# Changing a nanobody against a fungal cupin protein

The target is an (S)-ureidoglycine aminohydrolase cupin domain-containing protein from Sordariomycetes.

Target sequence: MVFETRPRSDVFKVDATPGVPHVWYTEIFGSPATDSIKNPLTAAYLRIDKGPPVSPPVYAFDEAGIVIEGEVNFTDEAGNFATLYKGDTFLIRRGSKMIVSSNRHGVIFKCETQFMGQEIEVKVLGKSNL

Starting nanobody, numbered sequentially along the chain: QVQLQESGGGLVQPGGSLRLSCAASGFTDSIHIMRWYRQAPGEEREFVAFIDVKFDITNYADSVKGRFTISRDNGKNTLYLQMNSLKPEDTAVYFCVAVTVSSEESWGQGTQVTVSS

Folding the sequences together gives this model.
Amino acid sequence: MVFETRPRSDVFKVDATPGVPHVWYTEIFGSPATDSIKNPLTAAYLRIDKGPPVSPPVYAFDEAGIVIEGEVNFTDEAGNFATLYKGDTFLIRRGSKMIVSSNRHGVIFKCETQFMGQEIEVKVLGKSNL
Amino acid sequence: QVQLQESGGGLVQPGGSLRLSCAASGFTDSIHIMRWYRQAPGEEREFVAFIDVKFDITNYADSVKGRFTISRDNGKNTLYLQMNSLKPEDTAVYFCVAVTVSSEESWGQGTQVTVSS
């Protein structure tokens, strides 16, 4: 079969991100890290509930996505800010340092230009500098 | 609508300090982020610092890290910029900016900072 599918019902049957109890990240499918392709792609879901803002590492890849449920706040290094709701799309280019939060909860579908299984250390922000 | 009034600018020698203030009024409960920008003559506006009002998360331009400190009072209607170890390159008009939860920006009129012998 030349395509893959994943049921919505399976997506958030995972533990929260270690050290970040209000964030769930699930890779759906994509390019295995054992492949030697030039243009990797990883599709993922992210869920973020109300809580302290989080900051992933400086993006080593481009990421595009859509909010599929609720609302998600994005803030960049200069304090540029947007709240995205269901149906709103975004692009985060490599080299970006982002702050992500939600006032209630939010679910994002996103595609990343990287291989699956990459280790990502997310920092919880609260009364601390970037 | 949010209204912003900066103060505290002036002339200072290199190595000196100034503290800028920005008083916010109007619909201040809608403010999510407050920022300082600056603009030197003939230059574009440059980001200096921001603070998130809910969690007091801060960030700074590399050119001012370790020298400038952004803060707010407990009433959360006044923004500060403590500027230490001032250099001639810090000479600019400094603007206070408020960003609402709906991403609308309000800008102050600016306050002049001049660093020179």

All structures and outcomes here are computed predictions, untested by experiment.

## F50H and F55Y

The starting nanobody is the first parent. In its CDR2, F50 lies against target T75, E77, A78 and G79, and F55 against target P52 and P53. Do F50H and F55Y leave predicted affinity intact?

No, it drops sharply, and the candidate cannot be placed reliably on the target. A smaller, more polar ring at 50 or an added hydroxyl at 55 could be responsible.

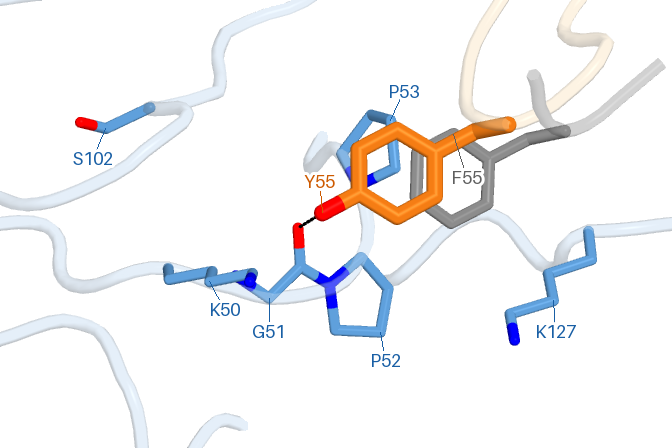
F55Y near target P52, P53 and K127, with the old side chain gray, the new one orange and target residues blue. Throughout, dashed lines are the polar contacts of just the one model drawn; the text counts only contacts that most of the models share.

## F50L

This change affects only the binder's ring against target T75 and E77 to G79. Which way does F50L move predicted binding?

Steeply downward, with no dependable pose. Leucine is also hydrophobic, so this small-residue patch probably needs the broad, flat face of phenylalanine.

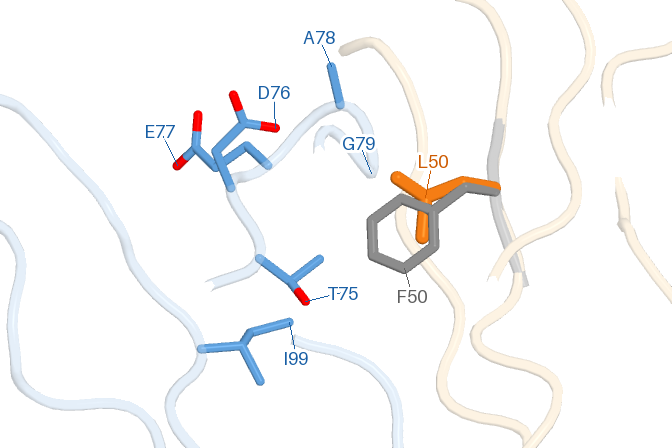
F50L overlaid on the parent's pose, near target T75, E77, A78 and G79.

## I33S and K54W

The binder's I33, in CDR1, touches target G79 and F81, while its K54 has no consistent contact. Do I33S and K54W disrupt the modelled association?

Yes, severely, and no clear binding mode remains. Serine likely gives up nonpolar contact with target F81, though the bulky tryptophan may also interfere.

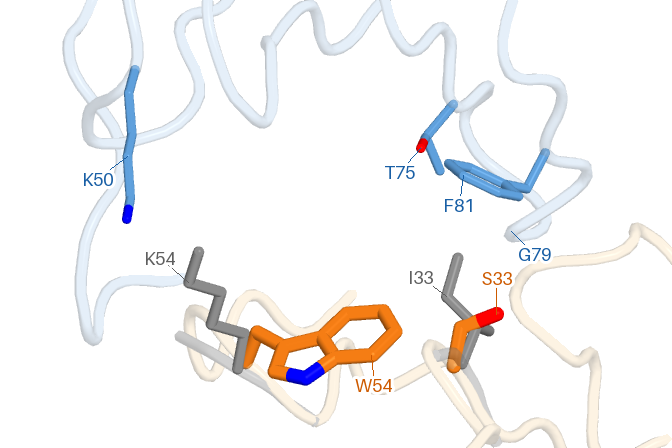
I33S and K54W overlaid on the parent's pose, near target K50, G79 and F81.

## I57Q and T100V

In the parent, I57 rests on target P53 and L125, and T100 in CDR3 only grazes target F81. Is the binder improved by I57Q and T100V?

It appears not: predicted binding is far worse and the pose uncertain. A polar amide may suit the proline and leucine poorly, but the two effects cannot be separated.

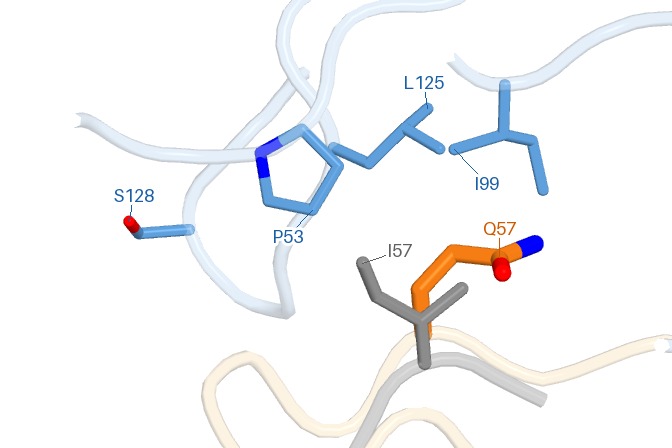
I57Q near target P53, I99 and L125.

## R35W and N59R

The binder's R35 touches target G79 and hydrogen-bonds to target N80. Its N59 bonds to the backbone of target E77 and touches target L130. Does predicted affinity survive R35W and N59R?

No, it falls heavily, and no trustworthy complex emerges. Both changes alter the reach and shape of a hydrogen-bonding side chain, so either could be at fault.

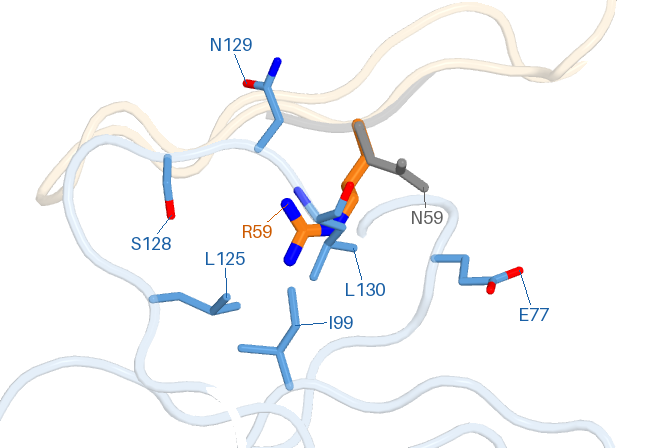
N59R overlaid on the parent's pose, near target E77 and L130.

## R35Y and T58L

Besides R35's contacts with target G79 and N80, the parent's T58 hydrogen-bonds to target N129 and pairs backbones with target L130. In which direction do R35Y and T58L shift computed binding?

Far downward, with the placement unresolved. Tyrosine may be too rigid to replace arginine here, and leucine's side chain cannot hydrogen-bond.

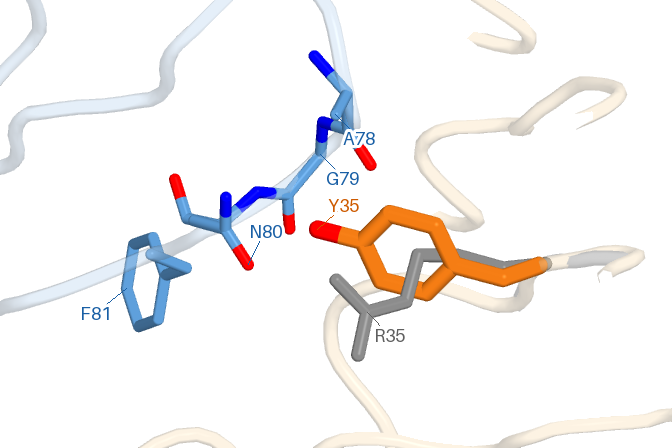
R35Y overlaid on the parent's pose, near target G79, N80 and F81.

## R35K and T58Y

These changes replace the same binder residues, R35 beside target G79 and N80, and T58 beside target N129 and L130. Do R35K and T58Y disrupt the predicted association?

No, they strongly promote it, and this candidate becomes the parent. K35 keeps arginine's contacts and adds hydrogen bonds to the backbone of target A78 and G79. Y58 pairs backbones with target S128 and L130 and lies against S128 and N129. The binder's D56 also gains contact with target K127.

Lysine's compact charged tip probably suits the backbone carbonyls, while tyrosine may steady the target's C-terminal tail. Neither change is tested alone, so the credit belongs to the pair.

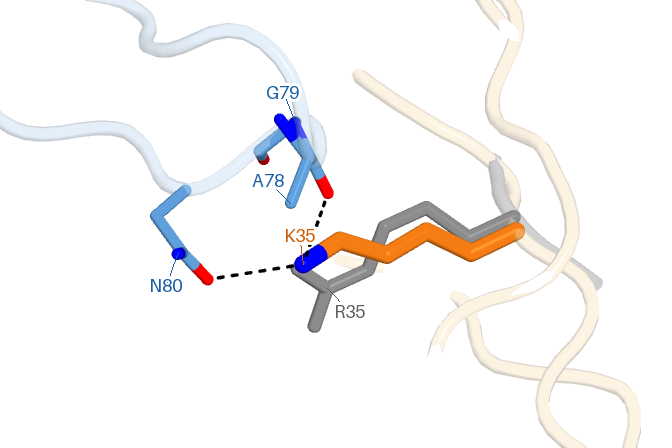
R35K near target A78, G79 and N80.

## H32M and F50N

The new parent's H32, in CDR1, touches target F81, and its F50 covers target T75 and E77 to G79. Do H32M and F50N make a better binder?

Apparently not: modelled binding worsens greatly, with no credible pose. Losing the ring at 50 could be enough, as F50L suggests, leaving methionine's effect unknown.

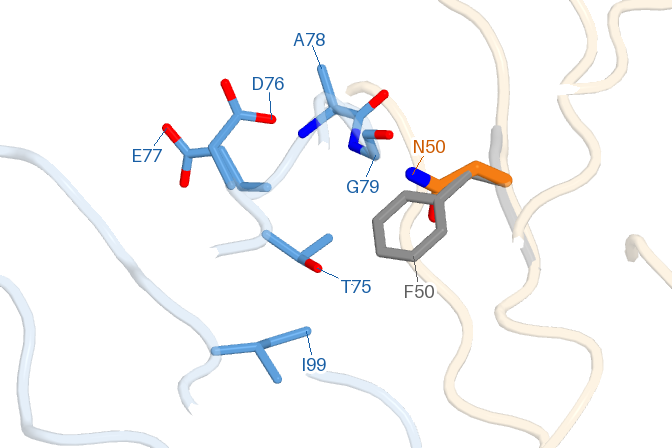
F50N overlaid on the parent's pose, near target T75, E77, A78 and G79.

## F50Y and I57W

The binder's F50 sits on the patch around target A78, and its I57 on the one around target P53 and L125. Do F50Y and I57W preserve predicted affinity?

No, it is much lower and the binding mode unclear. Both changes add bulk and may crowd the interface, though tyrosine cannot be judged separately.

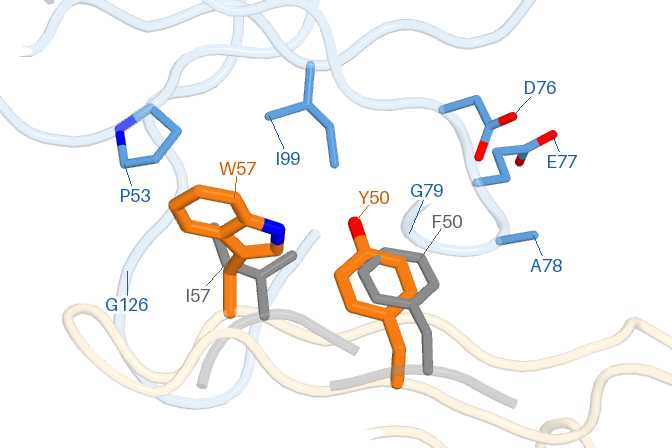
F50Y and I57W near target P53, E77, A78 and I99.

## I33Y and S103N

The parent's I33 touches target G79 and F81, and its S103, in CDR3, hydrogen-bonds to that phenylalanine's backbone. Where do I33Y and S103N take predicted binding?

Sharply downward, without a reliable pose. Two larger side chains may not fit so close to the target's strand.

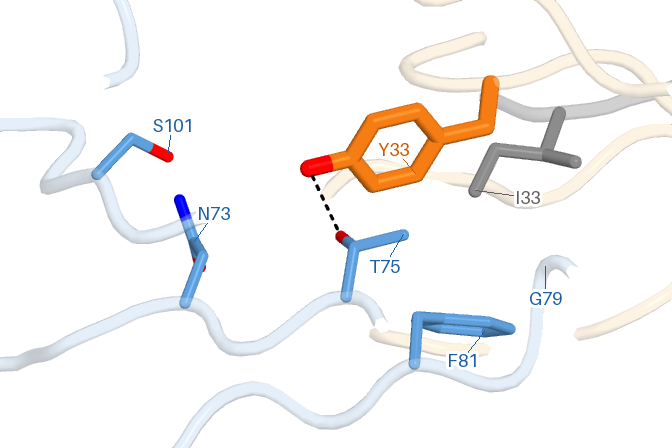
I33Y near target T75, G79 and F81.

## Y58H and N59F

The binder's Y58 runs along target S128 to L130, while its N59 touches L130 and bonds to the backbone of target E77. Do Y58H and N59F disturb the computed association?

Yes, badly, and the candidate has no settled position. Phenylalanine cannot make asparagine's side-chain hydrogen bonds, and histidine may cover the tail less well.

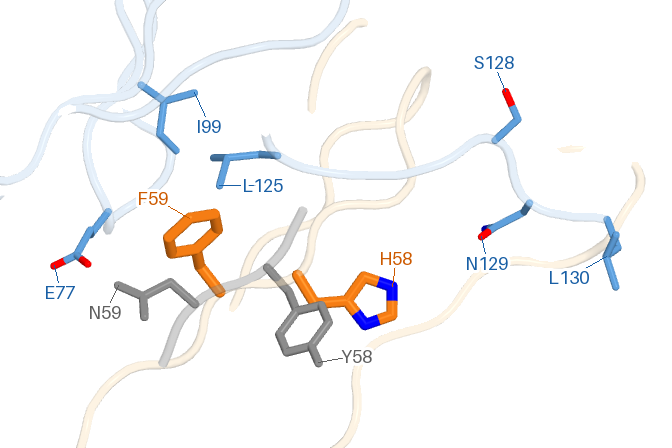
Y58H and N59F near target E77, S128, N129 and L130.

## F50I

The parent's F50 spans target T75 and E77 to G79. Is the binder improved by F50I?

It appears not: predicted binding is much weaker and the pose doubtful. As with leucine, a branched aliphatic side chain seems a poor substitute for the flat ring.

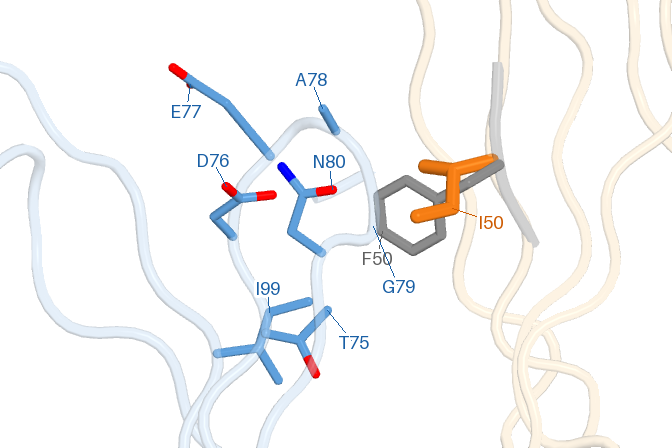
F50I overlaid on the parent's pose, near target T75, E77, A78 and G79.

## F55T

The binder's F55 lies on target P52 and P53 and now also pairs backbones with target K127. Does F55T leave predicted affinity intact?

No, it drops, though less drastically than in the earlier losses. T55 touches only target P53, and the binder's K35 loses its bond to the backbone of target G79. Aromatic rings stack well on proline, which threonine probably cannot match.

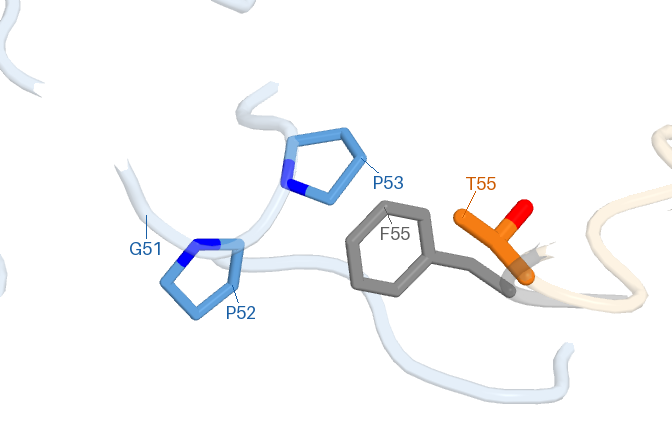
F55T near target G51, P52 and P53.

## H32R

The parent's H32 rests against target F81. Which way does H32R move modelled binding?

Upward, a plain gain, and this candidate becomes the parent. R32 still touches target F81, while the binder's F55 loses its contact with target P52 and its backbone bond to K127. Arginine's positive charge may interact favorably with the aromatic face, but the contacts alone do not explain the gain.

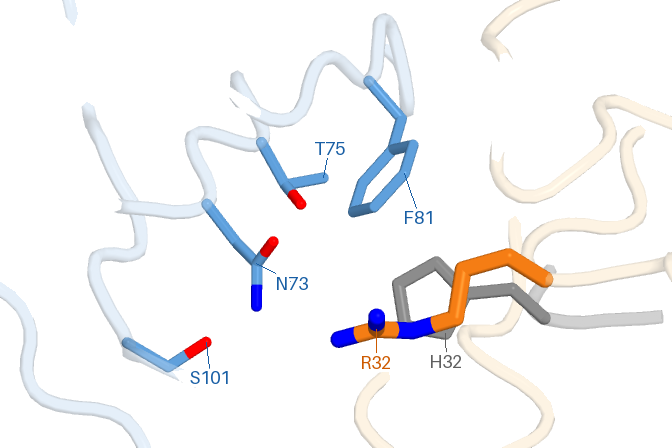
H32R near target N73, T75 and F81.

## I33Y and S103M

The binder's I33 meets target G79 and F81, and its S103 bonds to the backbone of target F81. Do I33Y and S103M disrupt the predicted association?

Yes, severely, leaving no convincing pose. Methionine lacks serine's hydroxyl, and tyrosine may again be too large. Both I33Y candidates also change position 103, so the cause stays open.

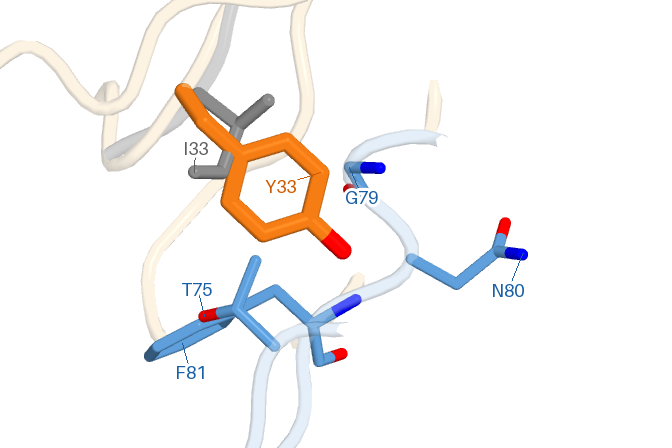
I33Y overlaid on the parent's pose, near target G79, N80 and F81.

## Y58N and N59K

The parent's Y58 holds target S128 to L130, and its N59 contacts target L130 and the backbone of E77. Do Y58N and N59K improve the binder?

Apparently not: computed binding is far worse. K59 touches target E77 and forms a salt bridge with it, but N58 has no lasting contact. The new charge pair probably cannot make up for releasing the tail.

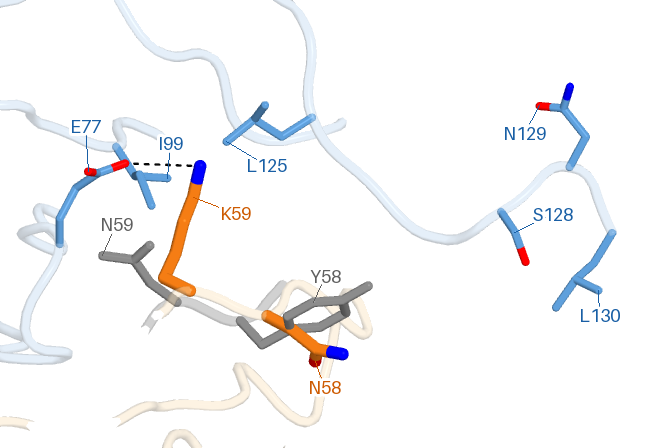
Y58N and N59K near target E77, S128, N129 and L130.

## I57M

The binder's I57 now touches target P53, L125 and L130. Does predicted affinity hold up under I57M?

No, it falls steeply. M57 keeps target P53 and reaches I99, but leaves both leucines. The binder's F55 gains contact with target S101, while its Y58 loses the backbone bond to target S128. Isoleucine's compact, branched shape likely holds the tail in place better than flexible methionine does.

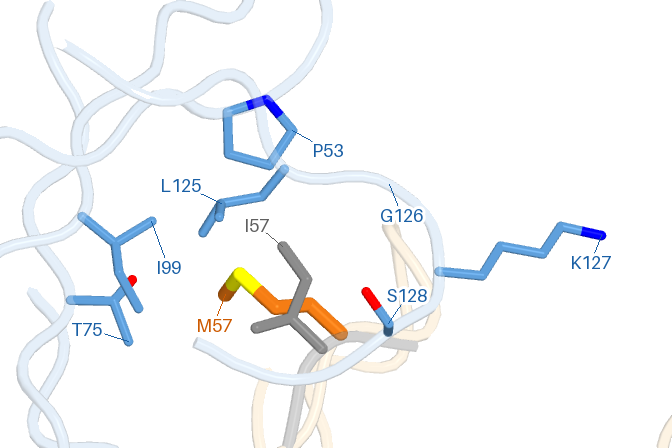
I57M near target P53, I99, L125 and S128.

## What the predictions favor

The best design carries H32R, R35K and T58Y. It is predicted to bind far better than the start, with a confidently modelled interface.

Final sequence: QVQLQESGGGLVQPGGSLRLSCAASGFTDSIRIMKWYRQAPGEEREFVAFIDVKFDIYNYADSVKGRFTISRDNGKNTLYLQMNSLKPEDTAVYFCVAVTVSSEESWGQGTQVTVSS

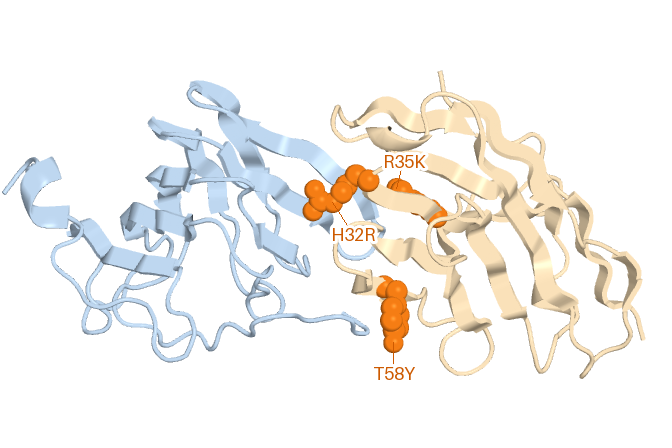
The final complex, with the target pale blue, the binder pale orange and side chains that differ from the start as orange spheres.

Around target T75 to F81, the predictions favor phenylalanine at binder position 50, arginine at 32 against target F81, and lysine at 35, tested together with Y58, for bonds to target A78, G79 and N80. The binder's I33 and S103 are best retained, although their replacements all come in pairs. Its framework F47 touches target A78 and is never varied.

Near target P53 and the tail, they favor an aromatic ring at binder position 55 and branched, hydrophobic isoleucine at 57. Binder D56 and Y58 supply backbone pairing with the tail, and N59 links it to target E77.

The changes to avoid are aliphatic substitutes at binder position 50, threonine at 55 and methionine at 57. Paired changes also caution against large aromatics at 33, 35, 57 and 59, and against gaining a salt bridge at the expense of the tail contacts.